Sequence variants of a minibinder against a SAM-dependent methyltransferase from Oceanospirillales

The target is a SAM-dependent methyltransferase from Oceanospirillales, and the chain shown may be one domain of it.

Target sequence: MCLNNYEHIWDCCCDHGLLGINLLDRQAAPTIHFVDIVPELIEALNLKLVELFPATPNNQTSWKTYCSDASQLPLDKHQGKHLVIIAGIGGDETMSLINQLHQKFQNLDIDYLLCPVYHQYALRQHLIKLDFSLLDEQLVKERKQFYEILHVSSCSGLKKEISPAGRKIWQGETEVQAEIAHEYLARVLSHYKKSRINHGDKVDEVIRAYELCAEHIQA

Starting minibinder, the first baseline: MRRRRFLKRLAIQKFMFIYLWKFDNSDGGNEEDEKKLRRSIERIAKLYREIRRRRRRRRRRRR

Predicted starting complex, target first:
Amino acid sequence: MCLNNYEHIWDCCCDHGLLGINLLDRQAAPTIHFVDIVPELIEALNLKLVELFPATPNNQTSWKTYCSDASQLPLDKHQGKHLVIIAGIGGDETMSLINQLHQKFQNLDIDYLLCPVYHQYALRQHLIKLDFSLLDEQLVKERKQFYEILHVSSCSGLKKEISPAGRKIWQGETEVQAEIAHEYLARVLSHYKKSRINHGDKVDEVIRAYELCAEHIQA
Amino acid sequence: MRRRRFLKRLAIQKFMFIYLWKFDNSDGGNEEDEKKLRRSIERIAKLYREIRRRRRRRRRRRR
């Protein structure tokens, strides 16, 4: 099924391309773009894509590969709505990529799907400073690890605002989701309280922001 | 620690795929859609396991 929300999905820092390959397989958008700076990864991926998804007139979804820095996406050369996926790298690197894309393409509304491996609070503050809008967010857990998924738009003026420490990620509807939220909150607070010992009071604002999130978790 | 990085990358890619799949299928919970989702997740896991096996074979072929 060709999805009407995005004409272009960019699997940035795609590594072995597993996400983008599965998006291709389900025809998630007319074009799936694979981006990684590592030549060996892109070379291997290209061979796999030629074999699995050959370019034929009957294919509803196409693919392209790029061996380049994710800050160099040619978004303005591809008409239609864009989703830029940046996942599995640090929040500092994510902020840097978003800054460069945002500055380069100020005339484009770009949606981002983000899952940083750390520095989630700093990333949220940065997106708020850029006046990005929240489309959705989710907290998920696997193997004792927690992940915050952020879906945001560079289009300012949408009525959904990004919360400093999250809002909907704490508001799961099931008892299992509430248990996950409680466990994640405890881990985040423990982390920052340990960091406070080493860095003094610098993190007190962060700790207070997360402590307020307890009010959002379903009892 | 290298095994933990592989598991994190696998999990993140899986959850991003699940998110986008649900985003496109706003009514969620369809049994056929759930089966398609499960098959896609298994494909991701299978491809990742294949990558790990290739890396181990390369190590064995070195002196």
């Amino acid at each position: 099924m060709c999805l009407n929300n995005y004409e272009h999905i960019w699997d940035c820092c795609c590594d072995h391309g597993l996400l983008g390959i599965n998006l291709l397989d389900r025809q998630a958008a007319p074009t799936i773009h694979f981006v990684d700076i590592v030549p060996e990864l892109i070379e291997a991926l290209n061979l796999k894509l030629v074999e699995l998804f050959p370019a034929t007139p009957n294919n509803q979804t196409s693919w392209k590969t790029y061996c380049s820095d994710a800050s160099q996406l040619p978004l303005d050369k591809h008409q239609g709505k864009h989703l830029v996926i940046i996942a599995g790298i640090g929040g500092d690197e994510t902020m840097s990529l978003i800054n460069q894309l945002h500055q380069k393409f100020q005339n484009l509304d770009i949606d981002y799907l983000l899952c940083p491996v750390y520095h989630q609070y700093a990333l949220r503050q940065h997106l708020i400073k850029l006046d990005f809008s929240l489309l959705d967010e989710q907290l998920v857990k696997e193997r004792k690890q927690f992940y915050e998924i952020l879906h945001v738009s560079s289009c300012s003026g949408l009525k959904k605002e990004i919360s400093p420490a999250g809002r909907k990620i704490w508001q799961g509807e099931t008892e299992v989701q509430a248990e996950i939220a409680h466990e994640y909150l405890a881990r985040v607070l423990s982390h920052y309280k340990k960091s406070r010992i080493n860095h003094g009071d610098k993190v007190d604002e962060v700790i207070r922001a997360y402590e307020l999130c307890a009010e959002h978790i379903q009892a | 620690m290298r095994r933990r990085r592989f598991l994190k990358r696998l999990a993140i890619q899986k959850f991003m795929f699940i998110y986008l799949w649900k985003f496109d299928n706003s009514d969620g919970g369809n049994e056929e859609d759930e089966k398609k989702l499960r098959r896609s997740i298994e494909r991701i896991a299978k491809l990742y396991r294949e990558i790990r096996r290739r890396r181990r074979r390369r190590r064995r072929r070195r002196r």

The structures are computed models, and every binding outcome here is likewise an estimate from predicted interfaces; nothing has been measured.

The first variant carries p.Lys8Arg/p.Phe23Arg, two mutations on the binder's first helix. It is a better predicted binder than the starting design and becomes the baseline. Phe23, near the helix's end, packs against the target's His151. Arg23 keeps that contact, adds Asn4 and Tyr6, and hydrogen-bonds to the backbone of Asn4. Residue 8 moves from target Gln145 to Val117 and Tyr147. A likely reason is that arginine offers polar bonding that phenylalanine cannot, though the two mutations are not separated.

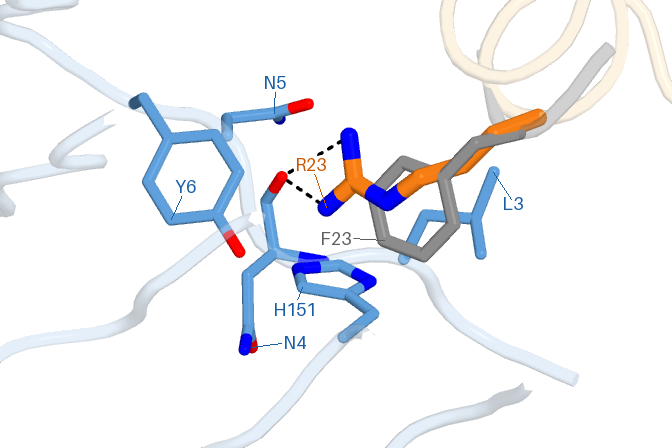
p.Phe23Arg, with the old side chain in gray, the new one in orange and the target's Leu3, Asn4, Asn5, Tyr6 and His151 in blue. The close-ups each come from a single predicted structure, whose polar contacts are dashed; a bond that most other predictions lack is treated as absent in the text.

Next comes p.Trp21Phe/p.Lys35Arg, one mutation late in the first helix and one in the second. This variant scores far below the baseline, which stays. In the baseline, Trp21 lies against the target's Arg26, while Lys35 has no steady contact. The variant's placement on the target is too uncertain for its contacts to be read. Phenylalanine is the smaller aromatic and may cover Arg26 less well; Lys35Arg preserves charge and seems the less likely cause.

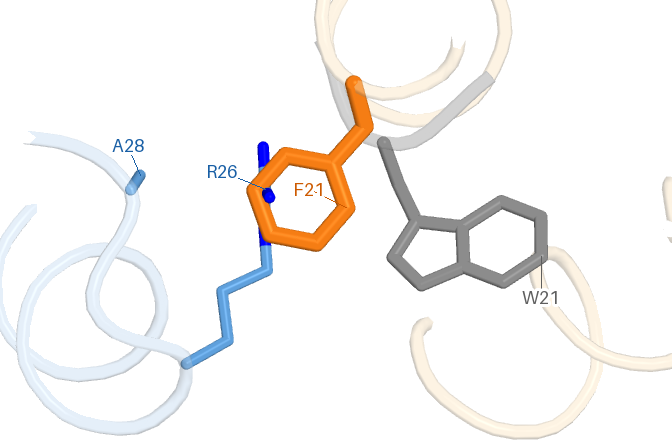
p.Trp21Phe, laid onto the earlier design's pose, beside the target's Arg26 and Ala28.

The variant p.Phe15Arg/p.Ala45Asp changes the middle of the first helix and a position on the second. It is predicted to stabilize the complex by a large margin and is carried forward as the baseline. Phe15 packs on the target's Val140, Lys141, Glu142 and Tyr147. Arg15 keeps Val140 and Glu142 and forms a salt bridge with Glu142. Ala45 touches nothing steadily, whereas Asp45 pairs with target Arg143, despite lying near Glu142. Binder Phe6 also gains Asp15 and His16. Matching opposite charges probably helps, but the shares of the two mutations are unknown.

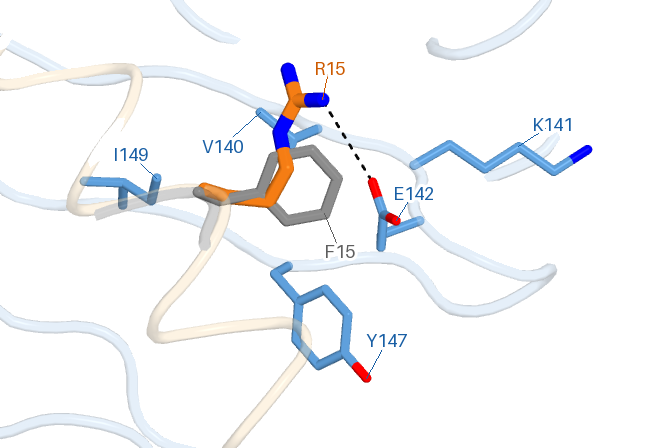
p.Phe15Arg near the target's Val140, Lys141, Glu142, Tyr147 and Ile149.

With p.Asp24Leu/p.Tyr48Asp, the end of the first helix and a second-helix position change together. The pair is computed to be unfavorable, so the baseline is kept. Asp24 forms a salt bridge with the target's Arg26; Leu24 instead packs on Leu3 and Ala28. Tyr48 rests on target Arg143, and Asp48 replaces that packing with a salt bridge. Leucine cannot pair with a positive charge, so the loss at Arg26 may outweigh the gain at Arg143.

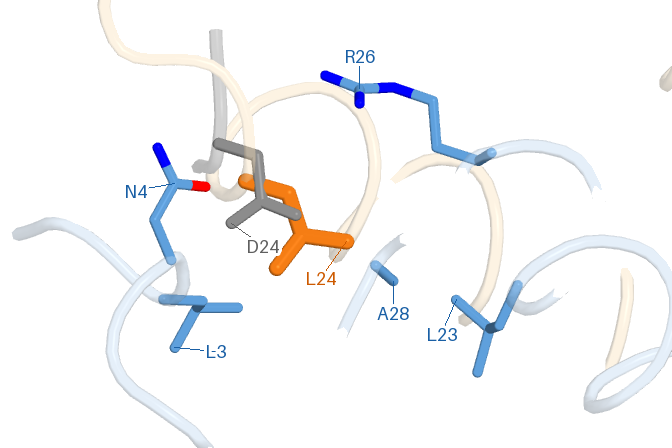
p.Asp24Leu near the target's Leu3, Asn4, Leu23, Arg26 and Ala28.

Two first-helix positions change in p.Arg9Lys/p.Tyr19His. The variant is expected to be a much weaker binder, and the baseline stands. Arg9 pairs with the target's Asp15 and hydrogen-bonds to the backbone of Cys13 and Ala87. Lys9 keeps Asp15 and Cys13 but loses Ala87 and the packing on Gly88. Tyr19 packs on Leu113, Asp136 and His151 and hydrogen-bonds to His151; His19 has only Ile149 and a hydrogen bond to Gln138. Both replacements are smaller and reach fewer target residues, a plausible reason for the drop.

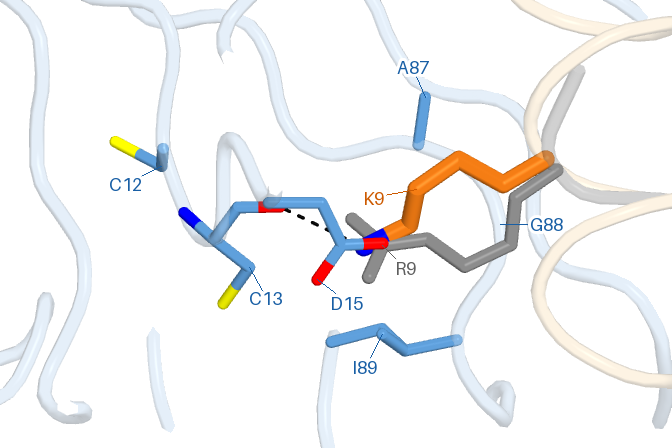
p.Arg9Lys near the target's Cys12, Cys13, Asp15, Ala87, Gly88 and Ile89.

The variant p.Phe17Gln/p.Tyr48Asp places a polar side chain in the first helix and an acid in the second. It is a far poorer predicted binder; the baseline does not change. Phe17 packs on the target's Leu19, Asn22, Leu23 and Arg26. Gln17 retains Leu19 and Asn22, with a hydrogen bond to Asn22, but loses the other two. Asp48 now pairs with target Lys48 rather than touching Arg143. Glutamine is a poor substitute for an aromatic ring beside leucines, which may explain much of the loss.

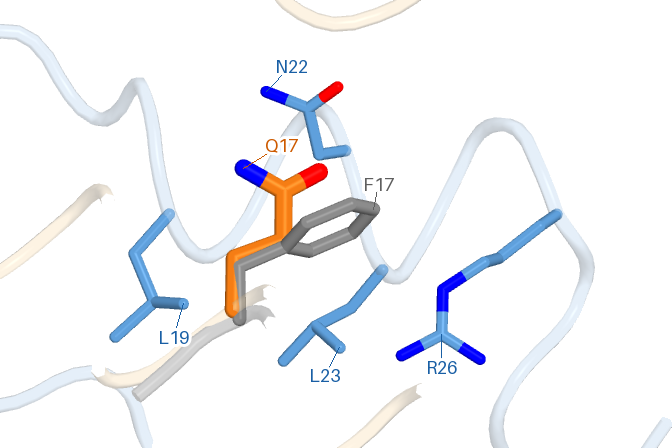
p.Phe17Gln near the target's Leu19, Asn22, Leu23 and Arg26.

In p.Arg2Lys/p.Ala11Asn, one mutation lies in the loop before the first helix and the other on that helix. The variant scores level with the baseline, which is retained. Neither Arg2 nor Lys2 has a steady target contact. Ala11 packs on the target's Glu142 and Tyr147, and Asn11 adds Arg143. The near-tie suggests that this edge tolerates a small polar side chain, with little to gain from it.

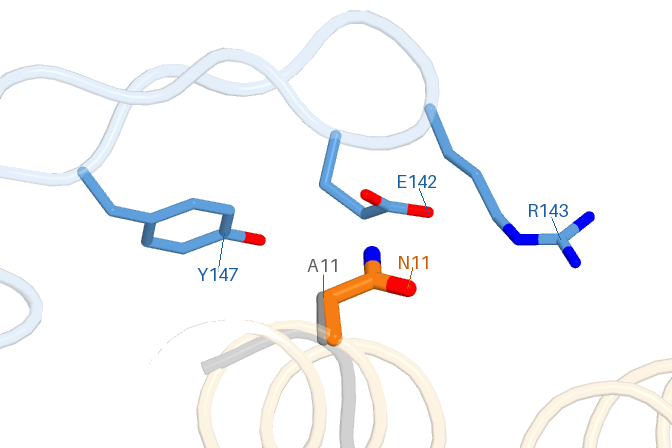
p.Ala11Asn near the target's Glu142, Arg143 and Tyr147.

The variant p.Phe17Tyr/p.Asp45Leu retains an aromatic ring on the first helix but removes a charge from the second. It is predicted to destabilize the complex severely, leaving the baseline in place. Tyr17 keeps all four of Phe17's target contacts and adds a hydrogen bond to Arg26. Leu45, however, has no steady contact, so the salt bridge from Asp45 to target Arg143 is gone. That lost charge pair is the clearer explanation, although a harmful effect of the tyrosine's added polar group cannot be excluded.

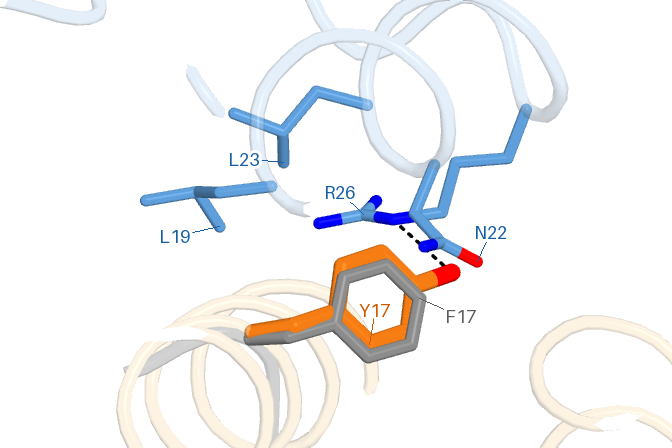
p.Phe17Tyr near the target's Leu19, Asn22, Leu23 and Arg26.

At the end of the first helix and in the loop after it, p.Asp24Ser/p.Ser26Trp changes two nearby side chains. This variant scores below the baseline and is not adopted. Ser24 loses the salt bridge to the target's Arg26 and only grazes Met1 and Cys2. Trp26 now packs on that same Arg26, where Ser26 had just a slight contact with Leu3. Aromatic packing may not make up for the missing negative charge.

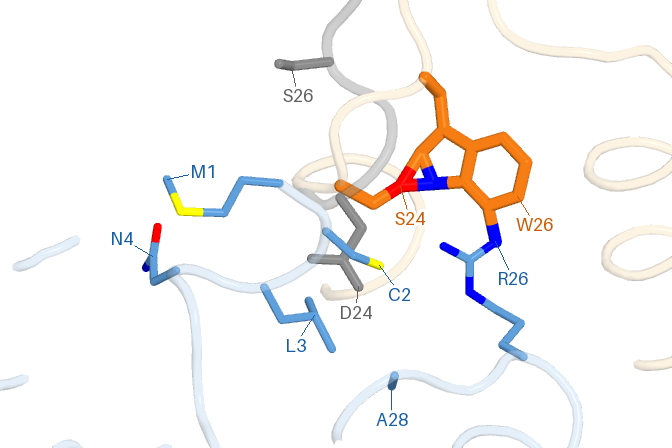
p.Asp24Ser and p.Ser26Trp near the target's Met1, Cys2, Leu3, Asn4, Arg26 and Ala28.

The variant p.Met16Gln/p.Arg43Tyr alters the middle of the first helix and the second helix. Its computed binding is far weaker, and the baseline holds. Met16 sits among the target's Leu19, Ile85, Ala87, Leu113, Leu114 and Cys115; Arg43 hydrogen-bonds to Asn22. The new complex is not modelled securely enough to list replacement contacts. Polar glutamine is probably ill suited to such greasy surroundings, but the tyrosine may also contribute.

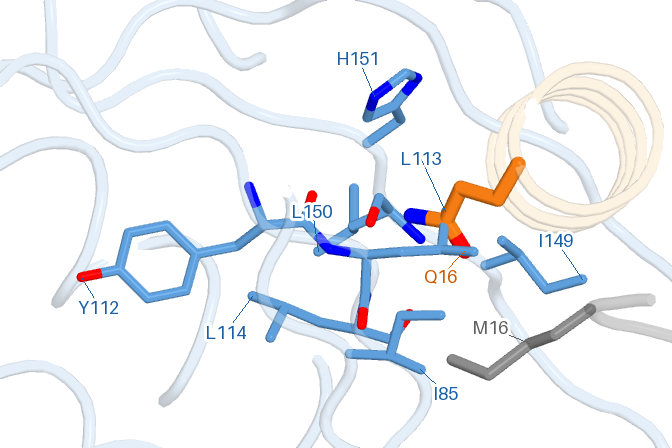
p.Met16Gln, laid onto the earlier design's pose, near the target's Ile85, Tyr112, Leu113, Leu114, Ile149, Leu150 and His151.

With p.Gln13Met/p.Asp45Glu, a first-helix side chain becomes hydrophobic and a second-helix acid grows longer. The result is computed to be unfavorable, and the baseline remains. Met13 keeps the target's Leu19 and adds Leu18. Glu45 has the same charge as Asp45 but makes no steady contact, losing the salt bridge to Arg143. Side-chain length may therefore matter at position 45, though the effect of Met13 is not isolated.

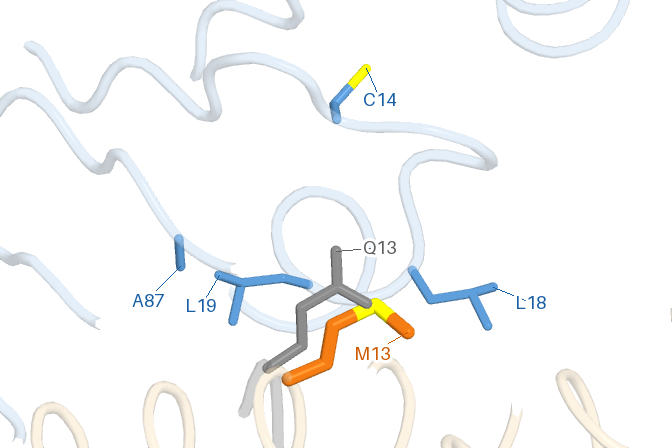
p.Gln13Met near the target's Cys14, Leu18, Leu19 and Ala87.

The variant p.Phe6His/p.Met16Trp changes the start and the middle of the first helix. It is expected to be a far weaker binder than the baseline, which is kept. Phe6 packs on the target's Asp15 and His16, and Met16 on its hydrophobic cluster. No dependable set of contacts emerges for the variant. Tryptophan may simply be too bulky for the space that methionine fills, while the part played by His6 remains open.

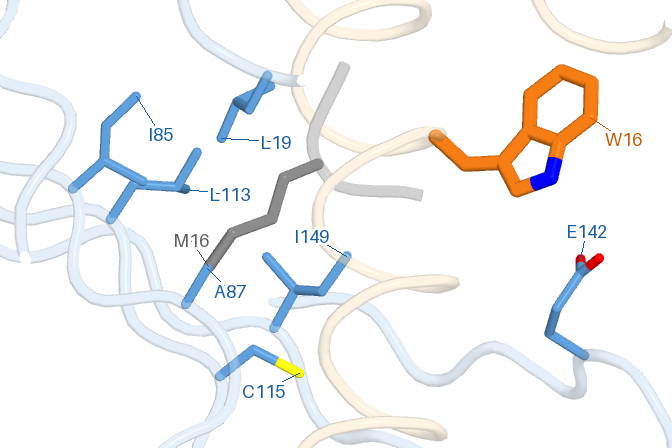
p.Met16Trp, laid onto the earlier design's pose, near the target's Leu19, Ile85, Ala87, Leu113, Cys115, Glu142 and Ile149.

In p.Met16Leu/p.Leu47Ala, the first helix exchanges one hydrophobic side chain for another and the second helix is trimmed. This variant scores above the baseline and replaces it. Leu16 packs on the target's Leu19, Leu113 and Ile149, giving up Ile85, Ala87, Leu114 and Cys115. Residue 47 makes only slight contact with Leu18 before and after. Elsewhere, binder Arg4 gains salt bridges with target Asp15 and Asp36. Those charge pairs may explain the gain, since the direct contacts at position 16 do not.

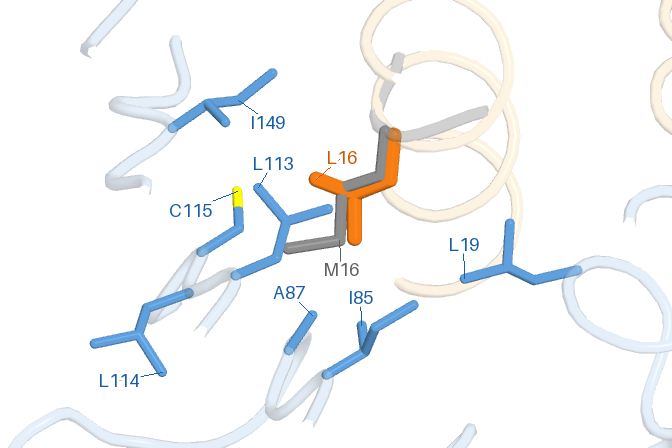
p.Met16Leu near the target's Leu19, Ile85, Ala87, Leu113, Leu114, Cys115 and Ile149.

Two first-helix mutations form p.Phe6Met/p.Ala11Asn. The variant is predicted to bind about as well as the baseline, so the baseline stays. Met6 only skims the target's Asp15 and His16, where Phe6 packs. Asn11 keeps Glu142, adds Tyr147 and hydrogen-bonds to Arg143 and Tyr147. Arg4's salt bridges disappear. New polar bonds may roughly offset the lost contacts.

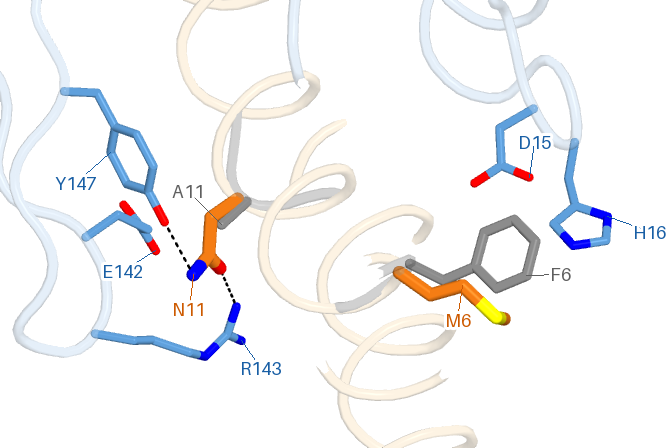
p.Ala11Asn and p.Phe6Met near the target's Asp15, His16, Glu142, Arg143 and Tyr147.

The variant p.Lys14Arg/p.Asp45Asn exchanges one basic residue for another on the first helix and neutralizes an acid on the second. It scores far below the baseline, which is unchanged. Arg14 retains Lys14's salt bridge with the target's Glu142 but not its packing. Asn45 loses the salt bridge with Arg143, and Arg4's pairs with Asp15 and Asp36 also vanish. Asparagine carries no charge to hold Arg143, a likely part of the loss.

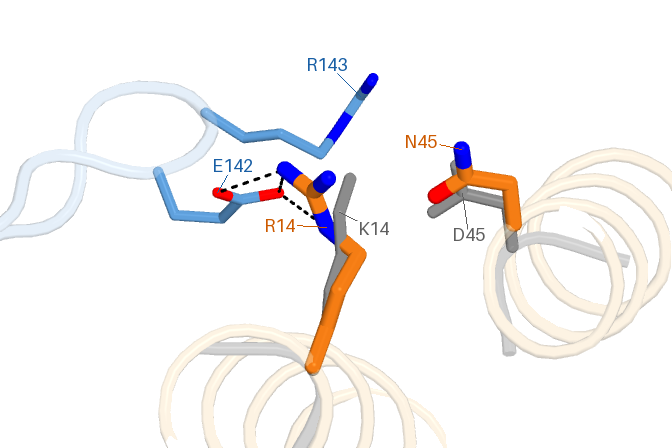
p.Lys14Arg and p.Asp45Asn near the target's Glu142 and Arg143.

Both mutations in p.Leu10Tyr/p.Tyr19Asn lie on the first helix. The variant is predicted to destabilize the complex strongly, and the baseline is retained. Leu10 packs on the target's Leu18. Tyr19 packs on Leu113, Asp136, Ile149 and His151, with a hydrogen bond to His151. The variant's own contacts cannot be trusted. Asparagine lacks the aromatic ring needed to fill Tyr19's place, a probable cause, but Tyr10 could also do harm.

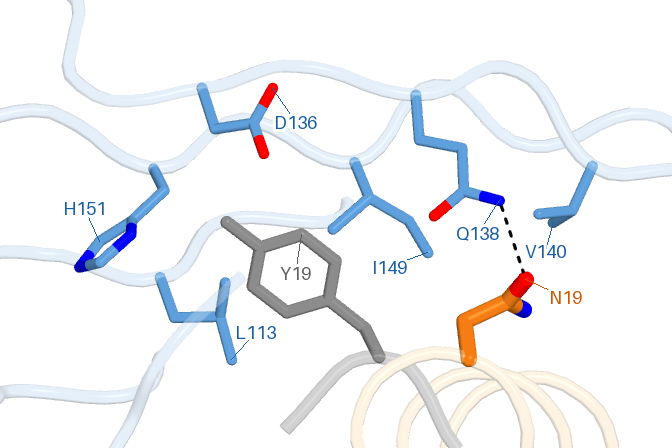
p.Tyr19Asn near the target's Leu113, Asp136, Gln138, Val140, Ile149 and His151.

The variant p.Asn25Phe/p.Lys36Leu adds hydrophobic side chains in the loop and on the second helix. It is computed to be no better or worse than the baseline, which remains. Phe25 brushes the target's Arg26, where Asn25 has no steady contact. Lys36 hardly meets Asp25, while Leu36 packs on Arg26. Binder Trp21 loses its own packing on Arg26, so one contact may merely replace another.

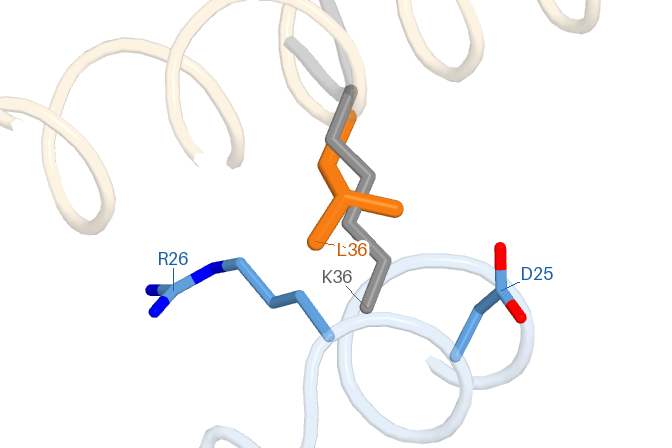
p.Lys36Leu near the target's Asp25 and Arg26.

With p.Leu16Met/p.Lys36Tyr, the first helix regains methionine and the second acquires an aromatic residue. The variant is a poorer predicted binder, and the baseline stays. Met16 recovers the target's Ile85, Ala87, Leu114 and Cys115. Tyr36 packs on Asp25 and Arg26 and hydrogen-bonds to Asp25 and the backbone of Arg26. Yet Arg4 loses its salt bridges to Asp15 and Asp36. That loss may matter, but the contacts gained leave the result only partly explained.

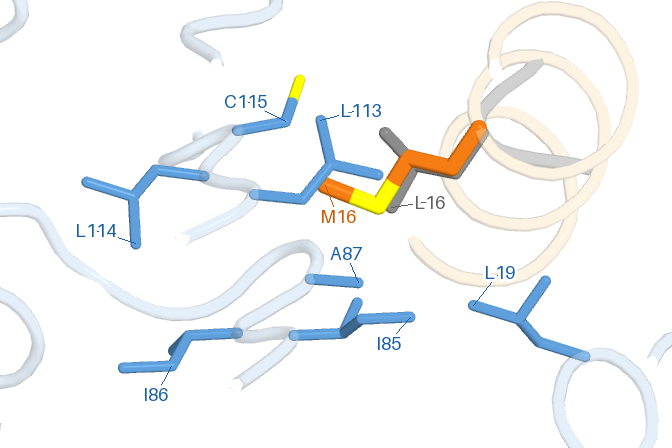
p.Leu16Met near the target's Leu19, Ile85, Ile86, Ala87, Leu113, Leu114 and Cys115.

The overall best is therefore the p.Met16Leu/p.Leu47Ala variant, which also carries Arg8, Arg15, Arg23 and Asp45. It is predicted to be a far stronger binder than the starting design.

Best design: MRRRRFLRRLAIQKRLFIYLWKRDNSDGGNEEDEKKLRRSIERIDKAYREIRRRRRRRRRRRR

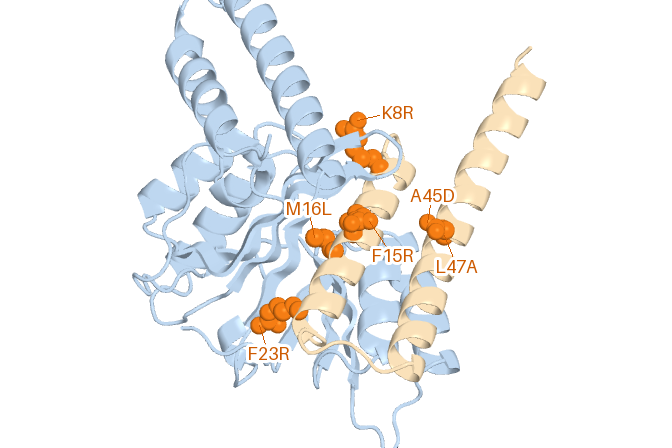
The whole complex, with the target in pale blue, the binder in pale orange and the side chains that differ from the start as orange spheres.

For this target, the predictions favor a first helix with a hydrophobic and aromatic core flanked by well-placed charges. Position 16 favors a compact hydrophobic side chain: leucine fares better than methionine in both directions tried, although always with a second mutation, and variants with glutamine or tryptophan fall far behind. Phe17 and Tyr19 are best left alone, since every variant that alters either one loses heavily, as does the one that shortens Trp21 to phenylalanine.

Around that core, the target's acids call for basic partners: Arg9 for Asp15, and Lys14 and Arg15 for Glu142. Arg4 can pair with Asp15 and Asp36, but it was never changed directly. Arg23 suits the patch around Asn4, Tyr6 and His151. The target's arginines call for acids: Asp24 for Arg26 and Asp45 for Arg143. At 45, leucine, glutamate and asparagine all lose the salt bridge and all appear in weaker predicted variants, so both charge and length seem to count.

Positions 11 and 36 look more forgiving, with asparagine at 11 and leucine at 36 roughly neutral in the pairs tried. What the predictions advise against is putting polar or oversized groups at position 16, removing the acids that face the target's arginines, and assuming that more contacts mean better binding. Because the mutations came in pairs, each of these lessons remains provisional until the changes are tested singly.